The target was a response regulatory domain-containing protein from Xanthomonadaceae: MKPIRILLIEDNSTDAELIGFELEDAGIHCELVRVELRQELETALERHDWTLAICDSRLPGLGGEDAFALIRQTLPQLPVLFCTGGETDPESPLATTISQAHGHISKDCLSELVPAILKLRLF

The starting binder was a 125-residue nanobody: QVQLVESGGGSVQAGGSLRLSCAASGRTSSLHVMAWFRQAPGKERENVAVIILKYGVTYYAESVKGRFTISRDNAKNTVYLQMNSLKPEDTAVYYCAAASLLGLNMDDPEDYDYWGQGTQVTVSS

Modelled complex:
């Protein structure tokens, strides 16, 4: 079985733990690496063995738009799923960024996370 | 440990239908995925359909999309493959497979832990 390596851009430790539990409960055996800050993201993107990235829309000092842009600039083939809480203004630049990603999951519906990953048909 | 037993194979004319069953027994609560594979003479075993047990999400090989349907019963220990509009190219031994870990490459036979003995499907023109 090929190793699954997931880059998680998430500053909230409770949300990160819930995402991890959802993956484990589905039987996904993976390395889940969390970054919270821009510099940590930049360092993580030096690796080329990521399977996908899961990105929150809001981080301290690093908006989801900026995180997405950095990922696309550095690893343009890396699939990105947004996993966000709350509602997003459909006319905002953030909504446009999310529509350009490979998918979007609400934190209120984490049961949809694994189905969204599987739809990407990664590998 | 899990045992898988296929049934429902047989011979049918092109355009006909068959329904395969796979009964799972043993420690089935640990399973996350079940699938159908097939192997025609002289060919490698290939994925036909996959069902993710927790979510009911399904996947199909392009060659069978729209003709085959994978499903499970409410008892949760039996998976079916409904095969419609059968073609001679569908002639193969069909195998049920299952796994405890969910890999993201579900069409690779090496990612499946448990296998049935297979059931022959023959489609004549």

The site spanned two helical patches on the target, D25–A26 and V114–L118, together with its G27–H29 loop and its N-terminus. The nanobody's CDR2 covered the helices: K54 formed a salt bridge with target D25, while I52, Y55 and V57 lay against nonpolar side chains. H32 in CDR1 met target D25–G27, and CDR3 reached the loop and N-terminus through L101, L102, L104 and D111. Numbering is sequential along each chain, with no antibody scheme, and residues belong to the binder unless marked as the target's.

All structures and changes in binding were computed, not measured. Each variant was compared with the template, the best design up to that point.

With K54->S + Y59->H + L104->N, predicted binding fell sharply. In the template, K54 had paired with target D25, Y59 had hydrogen-bonded to the backbone of target L118, and L104 had rested on target I4. The variant could not be placed reliably, so its contacts were unknown. Three separate attachments may have been disturbed, but no single mutation could be blamed.

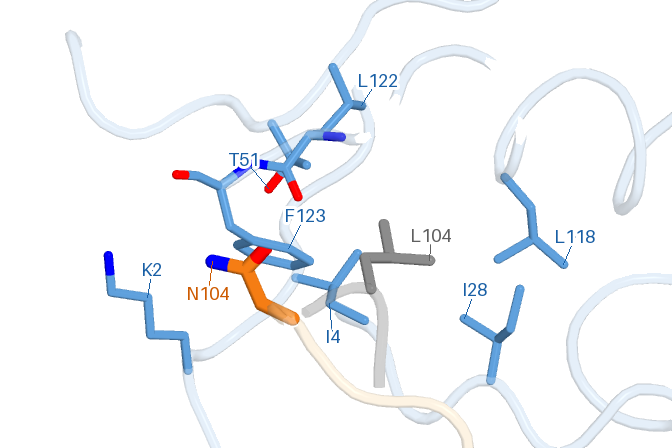
L104->N is laid onto the template's pose near target K2, I4 and F123, with the old side chain gray, the new one orange and target residues blue. Each close-up shows one of several predicted models, with close polar atoms joined by dashes; the text goes by what most predictions agree on, which may be fewer bonds.

The prediction for L101->Y + L102->D was much weaker binding. L101 had touched target M1 and H29, while L102 had joined backbones with target G27 through a hydrogen bond and nestled against target I28 and L118. No dependable complex emerged. Burying an aspartate among nonpolar groups is costly, which offered a likely explanation, although the larger residue at 101 could also have contributed.

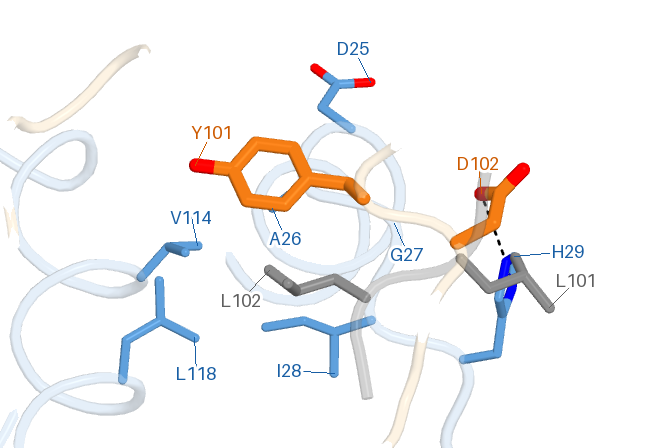
L101->Y + L102->D is shown with target G27, I28, H29 and L118.

Bearing Y55->K + L102->I, the nanobody was expected to bind far less strongly. Y55 had hydrogen-bonded to target E22 and spread its ring over target A26, V114 and P115. A charged, flexible lysine seemed a poor substitute on that nonpolar surface. However, the variant's binding geometry was uncertain, and the effect of the milder change at 102 could not be separated.

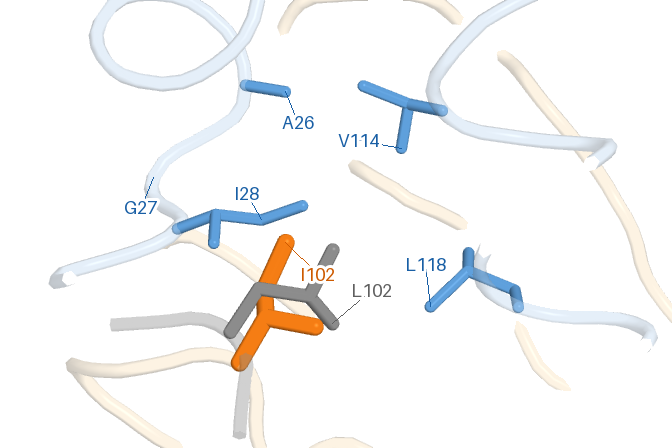
L102->I is shown beside target G27, I28 and L118.

Set against Y59->E + G103->I, the template was predicted to be much the better binder. Glutamate lacks the hydroxyl with which tyrosine can donate a hydrogen bond, so the link to target L118 was probably at risk. G103 had only grazed target M1 and F123, but glycine also permits loop shapes that isoleucine resists. Without a trustworthy model of the complex, both explanations stayed open.

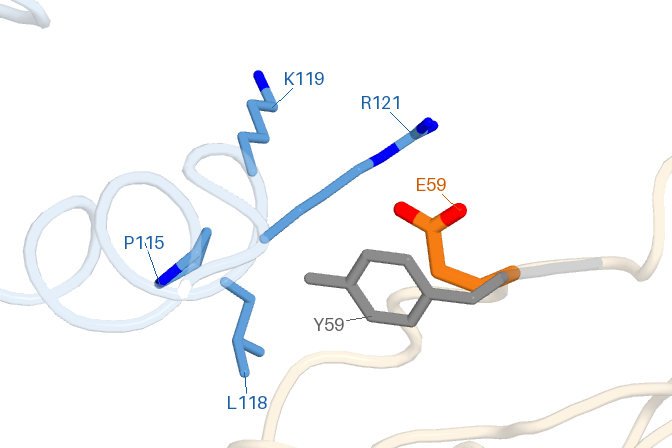
Y59->E appears with target P115, L118, K119 and R121.

Once Y55->D + L102->G + G103->R was introduced, modelled binding became far looser. These mutations removed the ring over the target's helices and the side chain against target I28, and added two charges. The variant found no convincing position on the target, plausibly because so much nonpolar contact had been given up.

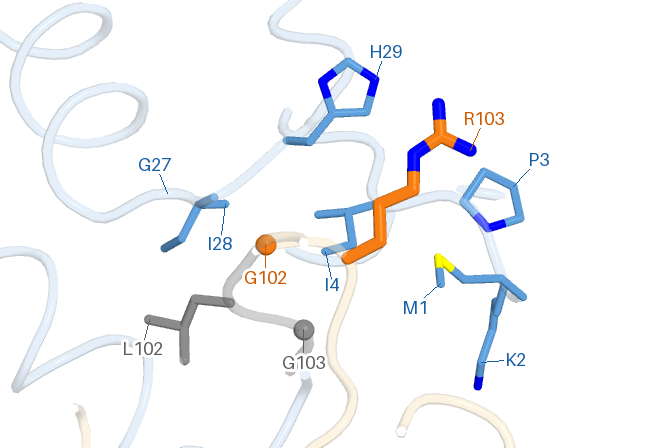
L102->G + G103->R is shown with target M1–I4 and G27–H29.

As a result of I52->Y + K54->Q, predicted affinity was essentially neither gained nor lost. Tyrosine leaned on target L118 as isoleucine had, while glutamine gave up the salt bridge and only brushed target D25 and A26. Elsewhere, H32 moved its hydrogen bond from the backbone of target D25 to that of A26, Y59 and M106 gained contacts, and L101 left target H29. The salt bridge thus appeared dispensable, at least in this combination. The starting design remained the template.

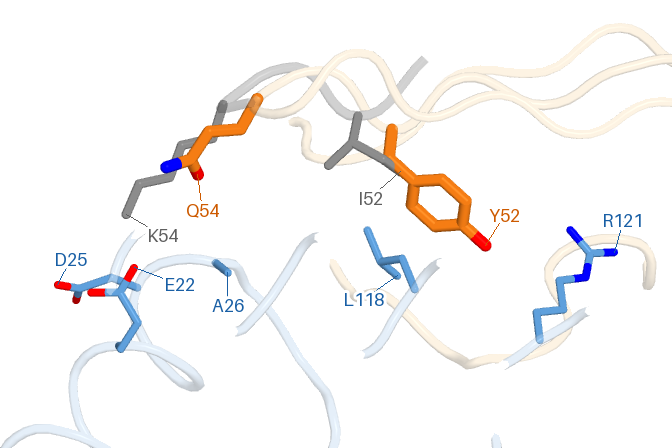
I52->Y + K54->Q is shown with target D25, A26 and L118.

With K54->H + Y55->W, computed binding dropped steeply. Histidine, being mostly neutral, would be a weak partner for target D25, and tryptophan would need more room than tyrosine over target A26, V114 and P115. No reliable arrangement was obtained to show whether either mutation, or their pairing, was responsible.

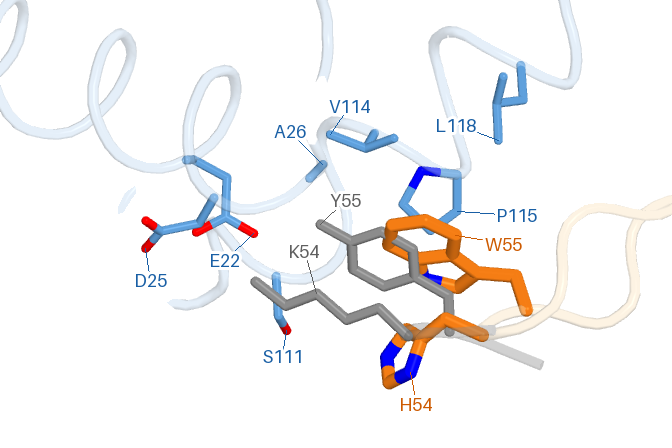
K54->H + Y55->W appears with target E22, D25, A26, V114 and P115.

The prediction for L102->I + D111->E was stronger binding. I102 kept the contact with target I28 and the backbone hydrogen bond to target G27, and added another to target H29, though it no longer pressed on target L118. E111 lay against target M1, as aspartate had. Nearby, L104 exchanged its contact with target I4 for a backbone hydrogen bond to target K2. Y59 also reached target F123, while H32 lost its bond to target D25. Closer backbone pairing along CDR3 may have supplied the gain, and this variant became the template.

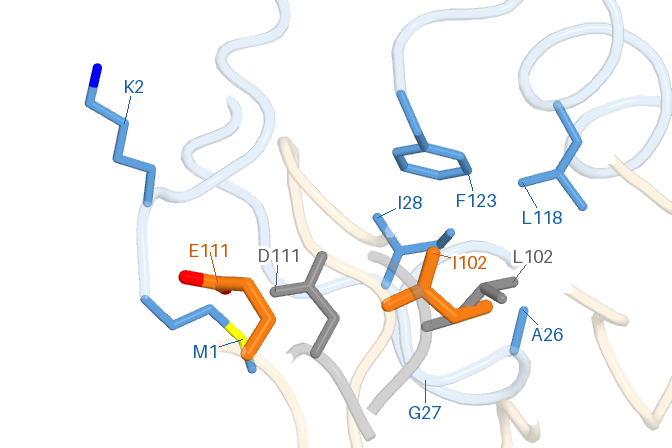
L102->I + D111->E is shown with target M1, K2, G27 and I28.

Bearing K54->R + Y55->T, the nanobody was modelled as binding much less strongly. Arginine preserved the salt bridge to target D25, but threonine made no lasting contact where tyrosine had covered target A26, V114, P115 and L118. CDR3 also lost some packing against target G27 and K2. The missing ring was the likeliest cause, since threonine is too short to span that patch.

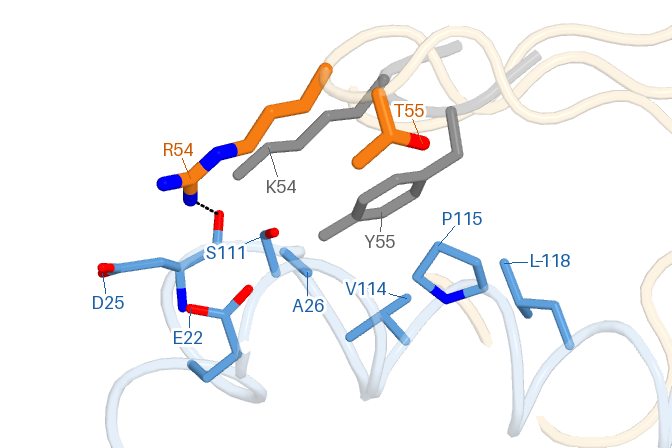
K54->R + Y55->T appears with target D25, A26, V114, P115 and L118.

Set against Y55->W + L104->A + D107->P, the template was predicted to be outperformed. W55 covered the same helical patch as tyrosine, with a broader ring. A104 kept the backbone bond to target K2 and also touched target I4. Proline met target F123, where aspartate had made no persistent contact, and E111 gained a hydrogen bond to the backbone of target K2. A better nonpolar fit was a reasonable inference, though the credit could not be divided. Tryptophan was evidently acceptable here, despite its earlier result alongside H54. All three mutations were carried forward.

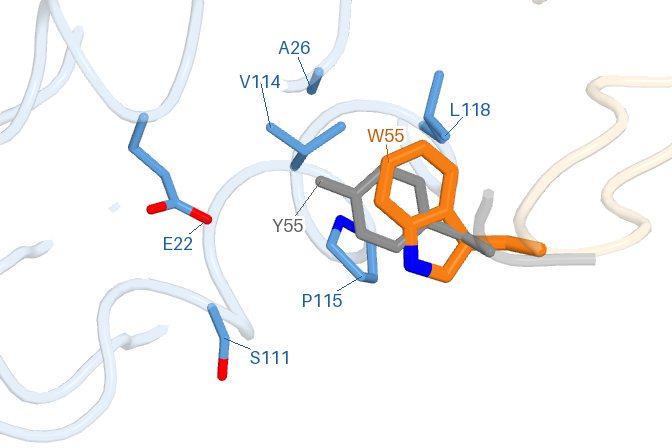
Y55->W is shown with target A26, V114, P115 and L118.

Once I52->L + L101->S was introduced, the nanobody was expected to bind far more loosely. L52 still touched target L118, although V57 no longer did. Serine at 101 contacted target M1 but left target G27 and H29, which leucine had covered. Uncovering that loop probably mattered, as might the altered packing in CDR2.

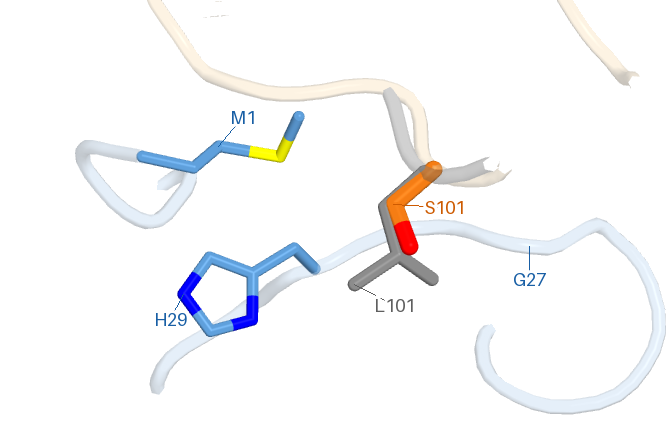
L101->S appears beside target M1, G27 and H29.

As a result of W55->Y + I102->L + E111->D, predicted affinity was lost. These returns to the starting residues left the contacts at 55 and 102 intact, including both backbone bonds at 102, so the bond to target H29 did not require isoleucine. The shorter D111 lost the hydrogen bond to target K2, and H32 lost one to target A26, while K54 regained its salt bridge. These mixed changes did not clearly explain the decline, and the template was kept.

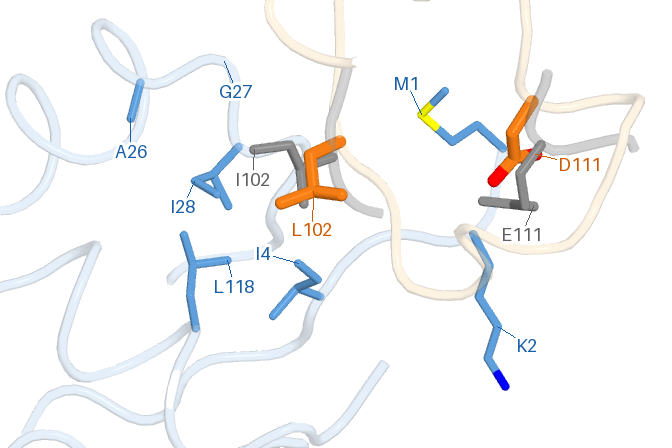
I102->L + E111->D is shown with target M1, K2, G27 and I28.

With A104->V + E111->Y, modelled binding went down by a large margin. Valine still touched target I4 and tyrosine still touched target M1, but both positions lost their hydrogen bonds to the backbone of target K2. A branched residue at 104 or a bulky ring at 111 may have pushed CDR3 out of line with the target's N-terminus.

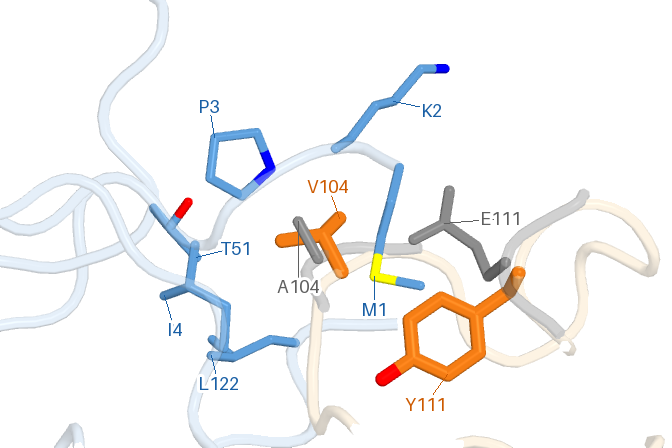
A104->V + E111->Y appears with target M1, K2, P3 and I4.

The prediction for K54->R + E111->N was stronger binding. K54 had no stable partner in this template, and arginine only skimmed target D25 and A26. Asparagine stayed against target M1 but gave up the hydrogen bond to target K2, suggesting that this bond from 111 was not essential. The contacts did not account for the improvement. Both mutations entered the template.

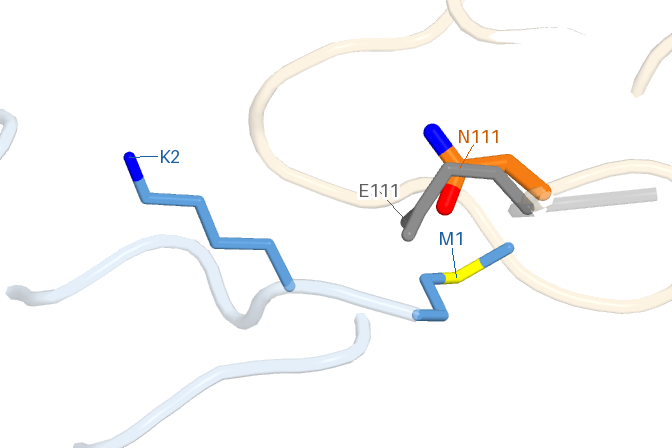
E111->N is shown beside target M1 and K2.

Bearing S100->R + D108->E, the nanobody was predicted to bind more strongly. Both positions lay in CDR3, outside the main contact surface. Arginine, like serine, made only glancing contact with target G27, and neither acid at 108 engaged the target consistently. No direct contact explained the gain, but the pair was retained.

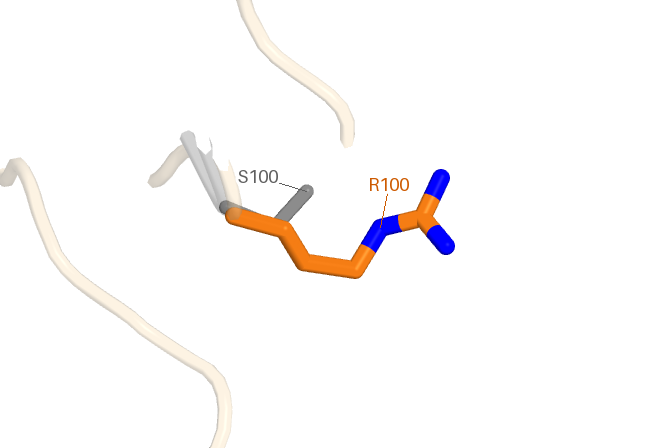
S100->R is shown with no target residue near enough to be drawn.

This last variant was the best overall, with far better predicted binding than the start. It carried K54->R + Y55->W + S100->R + L102->I + L104->A + D107->P + D108->E + D111->N, and its interface was modelled with confidence, including a salt bridge from R54 to target D25.

Its sequence was: QVQLVESGGGSVQAGGSLRLSCAASGRTSSLHVMAWFRQAPGKERENVAVIILRWGVTYYAESVKGRFTISRDNAKNTVYLQMNSLKPEDTAVYYCAAARLIGANMPEPENYDYWGQGTQVTVSS

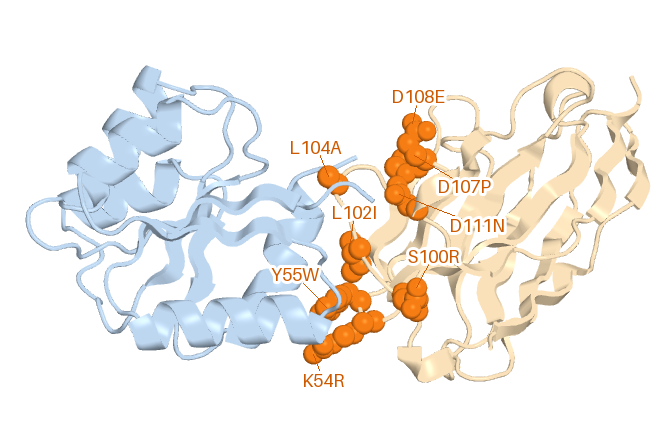
The final complex is shown with the target pale blue, the binder pale orange and the side chains that differ from the start as orange spheres.

For this target, the predictions favored nonpolar cover over the helices combined with backbone pairing along the loop and N-terminus. In CDR2, that meant a large aromatic residue at 55 over target A26, V114, P115 and L118, supported by I52, V57 and the hydrogen bond from Y59. In CDR3, it meant leucine at 101, isoleucine at 102 with its backbone bonded to target G27 and H29, a small alanine at 104 paired with target K2, and M106 and P107 against target F123. Arginines at 54 and 100, glutamate at 108 and asparagine at 111 accompanied predicted gains for less evident reasons.

The predictions disfavored variants with small or charged residues at 55 or 102, serine or tyrosine at 101, asparagine or valine at 104, or replacements for Y59 or G103. Because every variant combined mutations, these preferences depended on context: both W55 and I102 appeared in variants predicted to bind far worse, and both belonged to the best design.